# Swapping side chains on a nanobody against a LexA domain protein

The target is a bacterial LexA repressor DNA-binding domain-containing protein.

Target sequence: MAENLEKPGVPQPARQFTTKQGQYLAFIYNYTAINGRPPSEADMQRYFRTAPPNVHDMILRLDEGGWIERTPGQARSIRVLVPPEELPVLKA

Starting nanobody, numbered sequentially along the chain: QLQLVESGGGLVQAGGSMRLSCAASGTTSRTILGWHRQAPGKQRELVAKILTAVILYDDSVKGRFTISRDNTKNTVYLQMNSLKVEDTAVYYCAAIVLTPDDKTYWGQGTQVTVSS

The structures and binding effects described here may be plausible, but all are computed predictions, not measurements.

## The three CDR loops

What does Thr52Ile do in the nanobody's CDR2? It is expected to hurt badly, so the starting design remains the current lead. Thr52 hydrogen bonds to Asn30 on a target helix, and isoleucine keeps the branched shape but lacks the hydroxyl. The variant has no reliable predicted placement on the target, so the missing bond is only a possible cause.

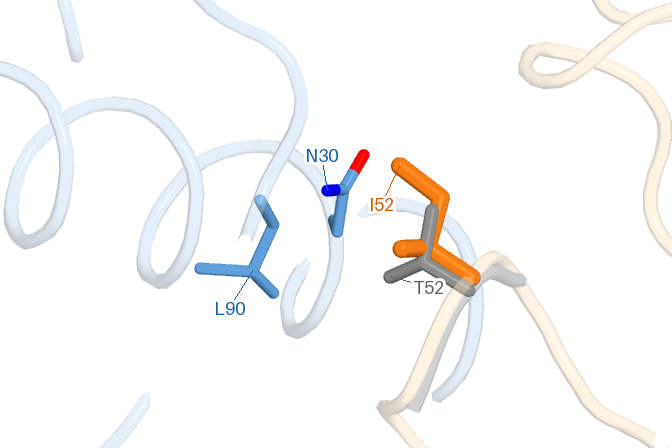
Thr52Ile, with the old side chain in gray, the new one in orange, and target residues Asn30 and Leu90 in blue. These views use one predicted model apiece and draw its polar contacts as dashes; the text follows the consensus of the predictions, so the two can differ.

How does Arg30Tyr fare in CDR1? This variant scores far below the current lead. The binder's Arg30 hydrogen bonds to the backbone of target Pro84 and Leu87 and rests against Glu85. Tyrosine has neither arginine's positive charge nor its several hydrogen bond donors, which may be why no convincing complex emerges.

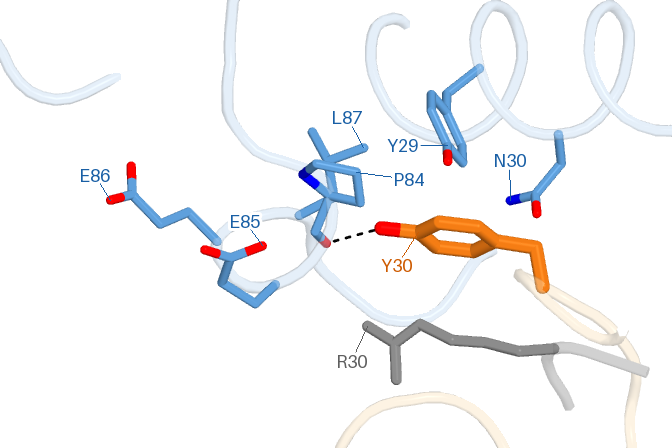
Arg30Tyr beside target Tyr29, Asn30 and the stretch from Pro84 to Leu87.

What about Thr99Ser in CDR3? The swap is expected to help, and the variant becomes the current lead. Serine keeps the hydroxyl and drops a methyl group. Neither residue touches the target consistently in this comparison, so the contacts do not explain the gain.

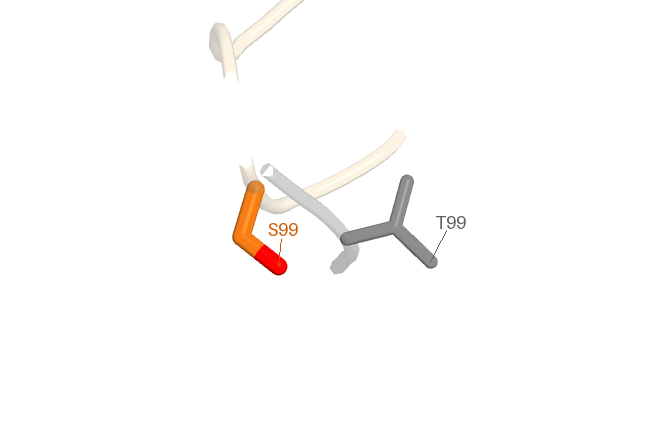
Thr99Ser, with no target residue near enough to be drawn.

What happens when Arg30Phe in CDR1 is paired with Leu51Phe in CDR2? The variant lands far below the current lead. It gives up arginine's bonds to the target backbone and puts a broad ring where Leu51 lies against target Asn30 and Ile34. Either swap could be responsible, and the modelled complex is too uncertain to say which.

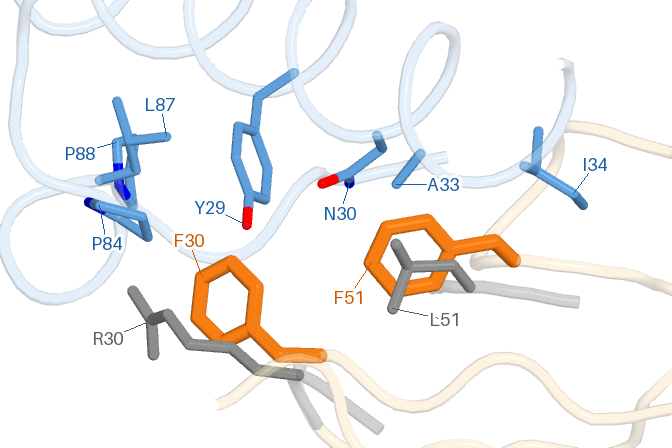
Arg30Phe and Leu51Phe among target residues including Asn30, Ile34, Pro84 and Leu87.

## CDR2 between the target's helix and tail

How do Thr52Phe and Val54Leu work out together? They are expected to help greatly, and both join Ser99 in the current lead. Phe52 trades threonine's hydrogen bond for packing against target Asn30 and against Val89 and Leu90 in the target's C-terminal tail. Val54 already touches target Phe27, Asn30 and Ile34, and the longer leucine keeps these while reaching Tyr31, Tyr47 and Leu90.

Elsewhere, binder Leu98 gains contact with target Ala33, and binder Ile32 loses target Ile34. A broader hydrophobic patch bridging helix and tail plausibly accounts for the gain, though this variant cannot divide the credit between the swaps.

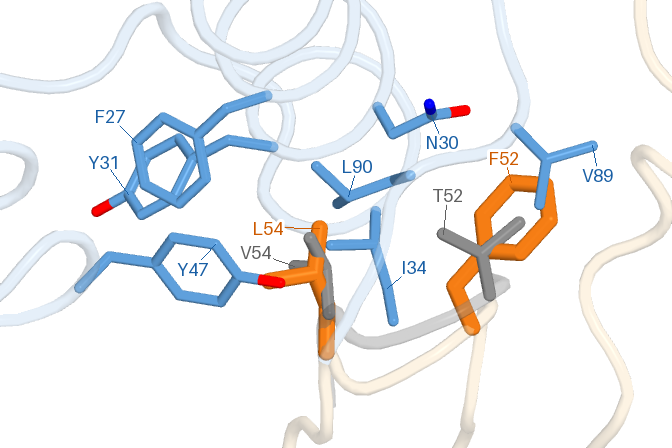
Thr52Phe and Val54Leu with target Phe27, Asn30, Tyr31, Ile34, Tyr47, Val89 and Leu90.

What comes of Leu51Ile, an exchange of isomers in CDR2? It scores far below the current lead. Leu51 sits against target Asn30 and Ile34, whereas the isoleucine variant cannot be placed with confidence. The two residues have the same volume, so shape probably matters here: isoleucine branches one carbon closer to the backbone.

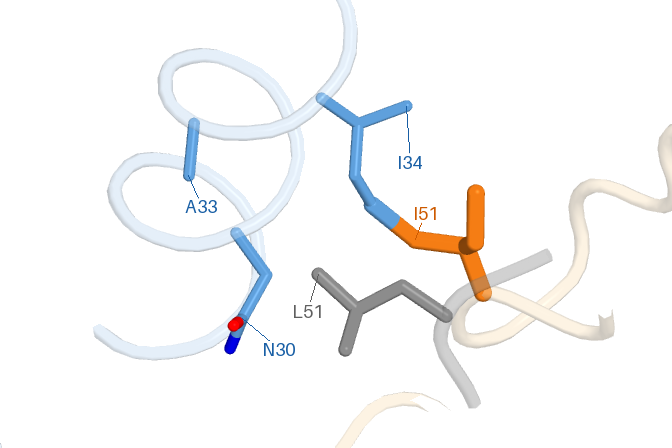
Leu51Ile next to target Asn30, Ala33 and Ile34.

Further along CDR2, what is the effect of Leu56Ser? It is expected to hurt, and leucine stays. Leu56 only grazes target Ile34 and Asn35, and serine retains just the faint contact with Asn35. Even light nonpolar cover over Ile34 may be worth something.

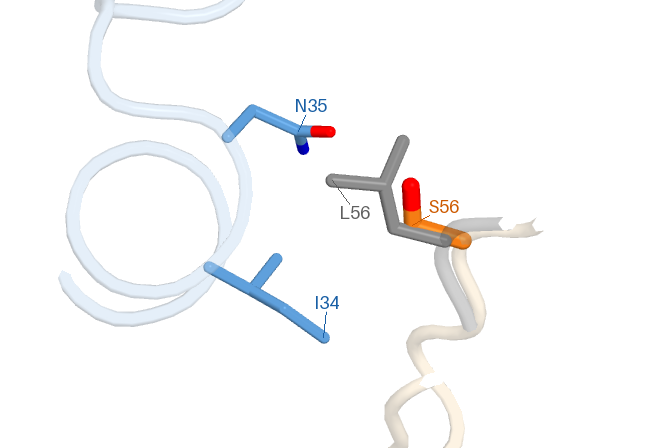
Leu56Ser near target Ile34 and Asn35.

## CDR1 against the helix

Where does Ile32Lys leave the design? It ends up far below the current lead. The binder's Ile32 leans on the methyl group of target Ala33, and with lysine there the prediction settles on no dependable arrangement. A long, charged side chain is probably a poor match for this small nonpolar spot.

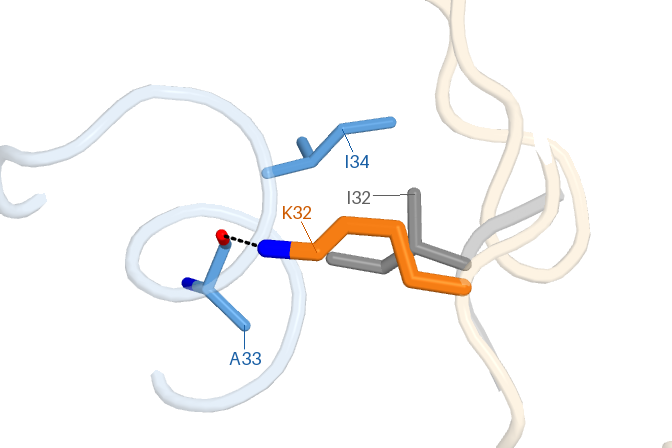
Ile32Lys alongside target Ala33 and Ile34.

## In and around the CDR2 patch

What follows from combining Phe52Asn with a return to threonine in CDR3, Ser99Thr? The pair is expected to hurt, and neither swap is kept. Asn52 hydrogen bonds to target Asn30 and the backbone of Leu90. It still nestles against Leu90, but lacks the ring's packing with Asn30 and Val89.

Ser99 touches target Pro84 in the current lead, a contact that threonine loses, while binder Arg30 picks up target Glu85. The new hydrogen bonds apparently do not make up for what the two swaps remove.

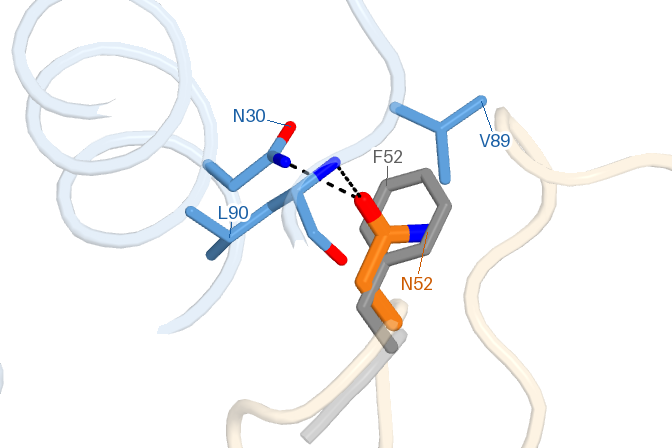
Phe52Asn from the paired swap, with target Asn30, Val89 and Leu90.

How does CDR2 respond to Phe52Ile together with Leu56Ile? This variant scores far below the current lead. Ile52 meets target Leu90 and Ala92 but leaves Asn30 and Val89, and binder Leu54 loses its own contact with Leu90. Meanwhile, Ile56 sits more firmly against target Ile34 and Asn35, and binder Ile32 regains Ile34. A poorer bridge between helix and tail may outweigh those additions, although the two swaps are not separated here.

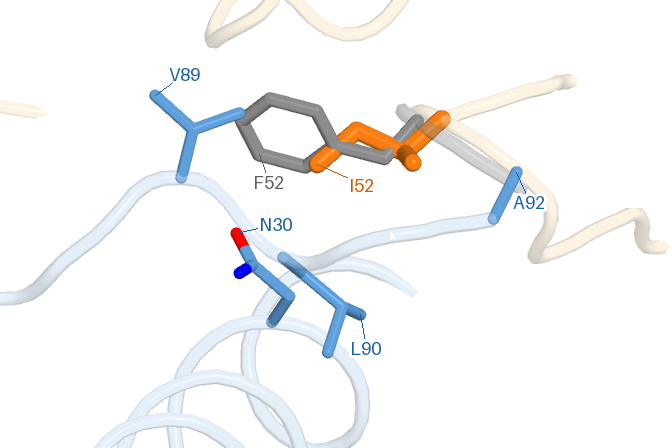
Phe52Ile with target Asn30, Val89, Leu90 and Ala92.

And what does Phe52Asn do alone? It scores below the current lead, so phenylalanine stays. Of the ring's target partners, Asn30, Val89 and Leu90, asparagine keeps only Leu90, and this time it shows no hydrogen bonds. The preference for phenylalanine therefore holds without any change at position 99, perhaps because the ring covers more surface.

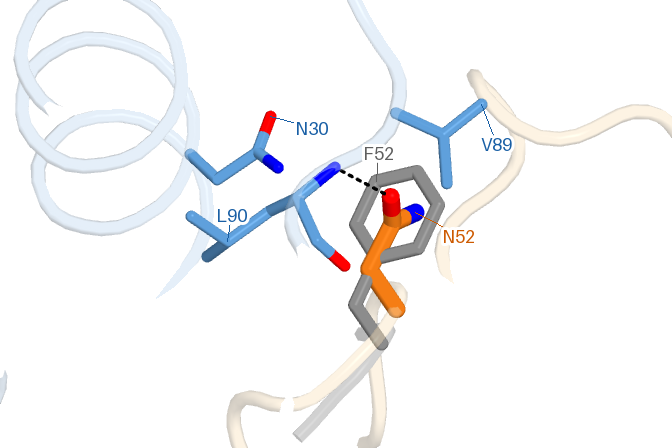
Phe52Asn as a single swap, beside target Asn30, Val89 and Leu90.

What if Leu51Asp in CDR2 comes with Ser99Phe in CDR3? Together they are expected to hurt severely. In the current lead, Leu51 contacts target Asn30 and Ile34 and Ser99 contacts target Pro84, but the variant yields no trustworthy complex for comparison. Burying a negative charge beside Ile34 could be costly, as could fitting a large ring at position 99.

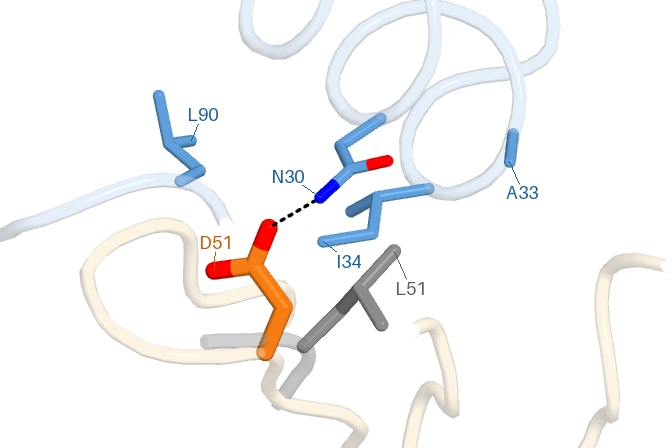
Leu51Asp among target Asn30, Ala33, Ile34 and Leu90.

How does Leu51Val compare? It falls far below the current lead, and its position on the target is uncertain. Valine is nonpolar like leucine but shorter, so it may not reach target Asn30 and Ile34 in the same way. It also branches next to the backbone, as isoleucine does, which supports the idea that this site depends on leucine's particular shape.

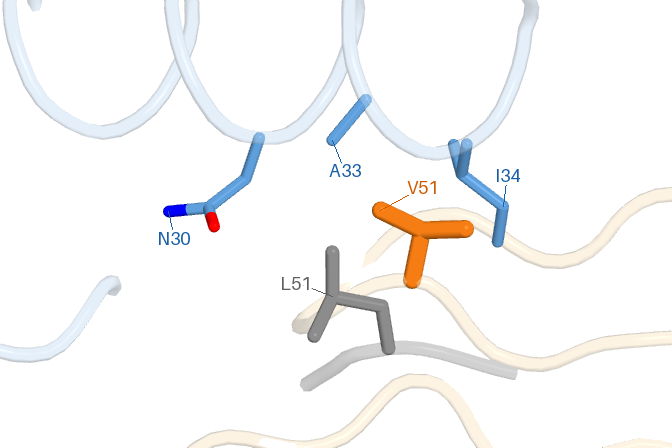
Leu51Val laid onto the earlier design's pose, with target Asn30, Ala33 and Ile34.

What does moving the branch point do in Leu54Ile? The swap is expected to hurt and is not carried forward. Isoleucine keeps contact with target Phe27, Asn30, Tyr31, Ile34 and Leu90 but no longer reaches Tyr47. Binder Arg30 gains target Val89, and binder Ile32 gains target Ile34. Since the design slips despite these additions, leucine's reach toward Tyr47 may be valuable.

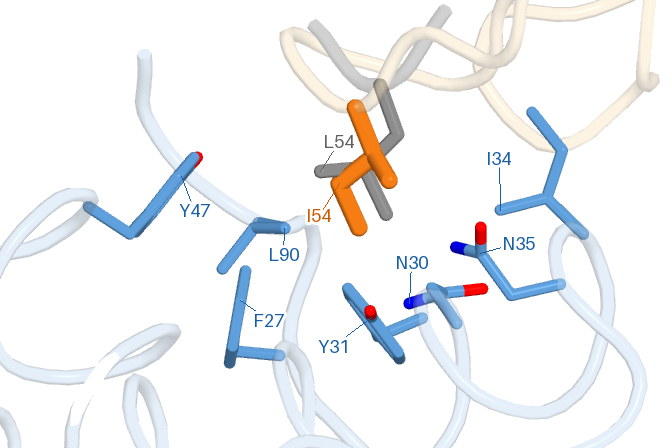
Leu54Ile surrounded by target Phe27, Asn30, Tyr31, Ile34, Asn35, Tyr47 and Leu90.

## Along the target's C-terminal stretch

Back in CDR1, how does Arg30Leu turn out? It scores far below the current lead. Arginine's hydrogen bond to the backbone of target Leu87 gives way to a nonpolar contact with Pro84, and binder Ser99 gains a hydrogen bond to target Glu85. Taken with the aromatic swaps at this position, the result suggests that a long, positive side chain suits this acidic stretch of the target.

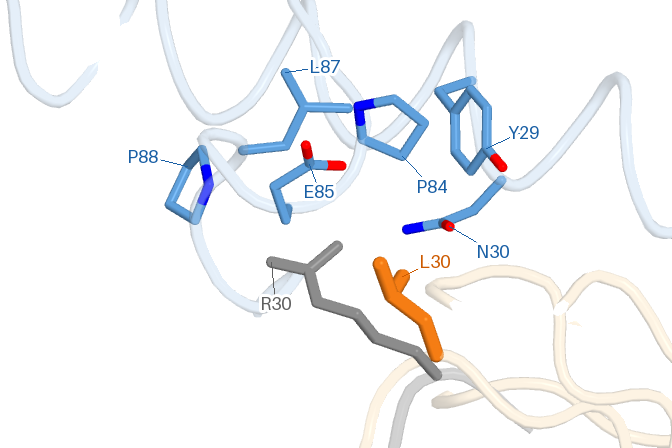
Arg30Leu near target Tyr29, Asn30, Pro84, Glu85, Leu87 and Pro88.

What is the result of Phe52Arg in CDR2? It is expected to hurt a great deal. Arginine touches only target Val89, losing the ring's contacts with Asn30 and Leu90. Size alone seems insufficient, and a flexible, charged side chain is probably ill suited to the tail's hydrophobic residues.

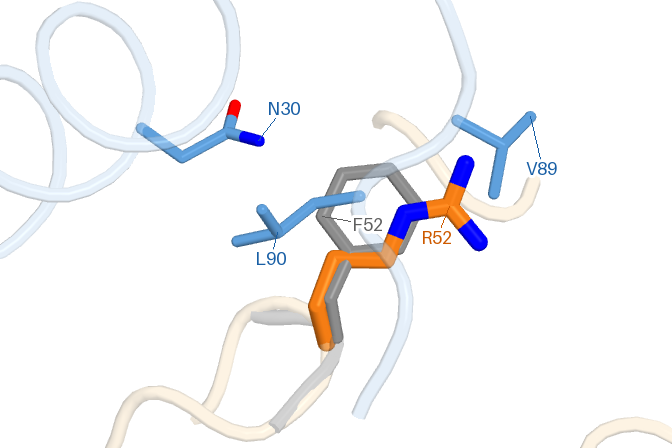
Phe52Arg with target Asn30, Val89 and Leu90.

One residue along, what does Ala53Pro bring? This variant scores above the current lead and takes its place. Alanine touches only target Ala92, while proline keeps that contact and adds Tyr47 and Leu90. In exchange, binder Phe52 loses target Asn30 and Val89, and binder Arg30 loses its bond to the backbone of target Leu87. The extra packing may outweigh these losses, and proline's constrained backbone may also steady CDR2.

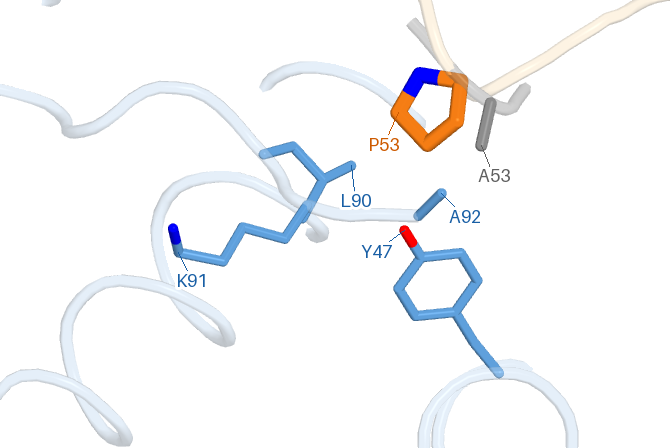
Ala53Pro beside target Tyr47, Leu90, Lys91 and Ala92.

## The helix at target Ala33

How does Ile32Phe play out in CDR1? It scores far below the current lead, which keeps its isoleucine. Ile32 fits snugly against target Ala33, whereas phenylalanine only brushes it. Lysine also fares badly here, so the site appears to favor a side chain that is compact as well as nonpolar.

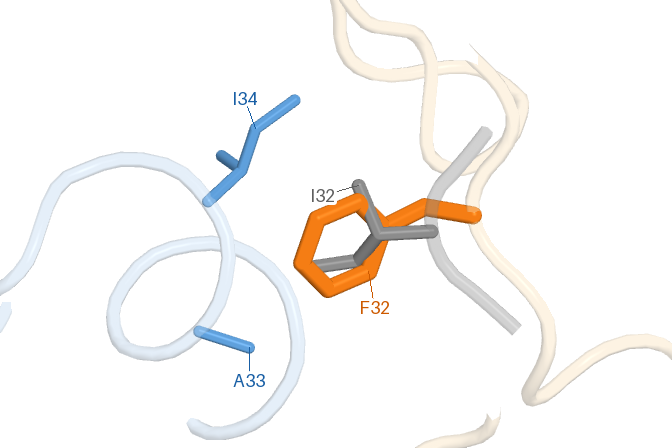
Ile32Phe next to target Ala33 and Ile34.

## The whole interface

The best design overall carries Thr52Phe, Ala53Pro, Val54Leu and Thr99Ser. It scores far above the starting nanobody, and its interface is predicted with confidence.

Final sequence: QLQLVESGGGLVQAGGSMRLSCAASGTTSRTILGWHRQAPGKQRELVAKILFPLILYDDSVKGRFTISRDNTKNTVYLQMNSLKVEDTAVYYCAAIVLSPDDKTYWGQGTQVTVSS

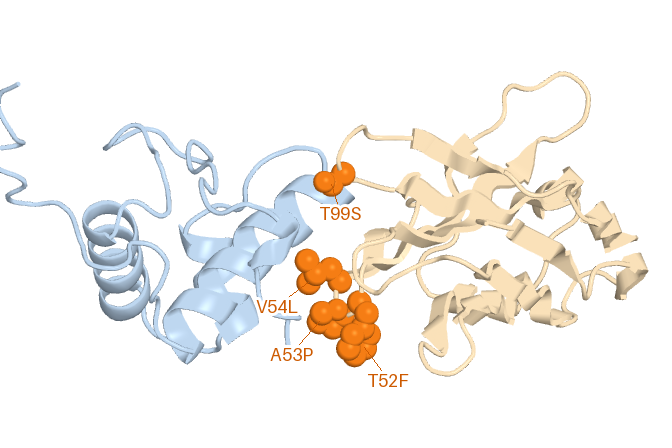
The final complex, with the target in pale blue, the binder in pale orange and the side chains that differ from the start as orange spheres.

The predictions favor a mostly hydrophobic CDR2 that spans the target's helices and tail. Binder Leu54 is central, reaching target Phe27, Asn30, Tyr31, Ile34, Tyr47 and Leu90, while binder Pro53 covers target Tyr47, Leu90 and Ala92. Around them, the binder's Leu51 meets target Asn30, its Ile32 and Leu98 meet Ala33, and its Leu56 meets Ile34. Binder Lys49 also lies against target Ile34 and hydrogen bonds to its backbone, though neither Lys49 nor Leu98 is varied.

They also favor phenylalanine at binder position 52, arginine at 30 and serine at 99. None of these makes a clear contact in the final complex, and their alternatives are all tried before Pro53 arrives, so their roles are less certain.

The swaps predicted to be worth avoiding are charged side chains at binder positions 32 and 52, a bulky ring at 32, a small polar residue at 56, and aromatic or aliphatic replacements for Arg30. Even close relatives of leucine are expected to hurt, namely isoleucine or valine at 51 and isoleucine at 54. Against this target, the predictions favor nonpolar side chains with the particular length and branching that each site accommodates.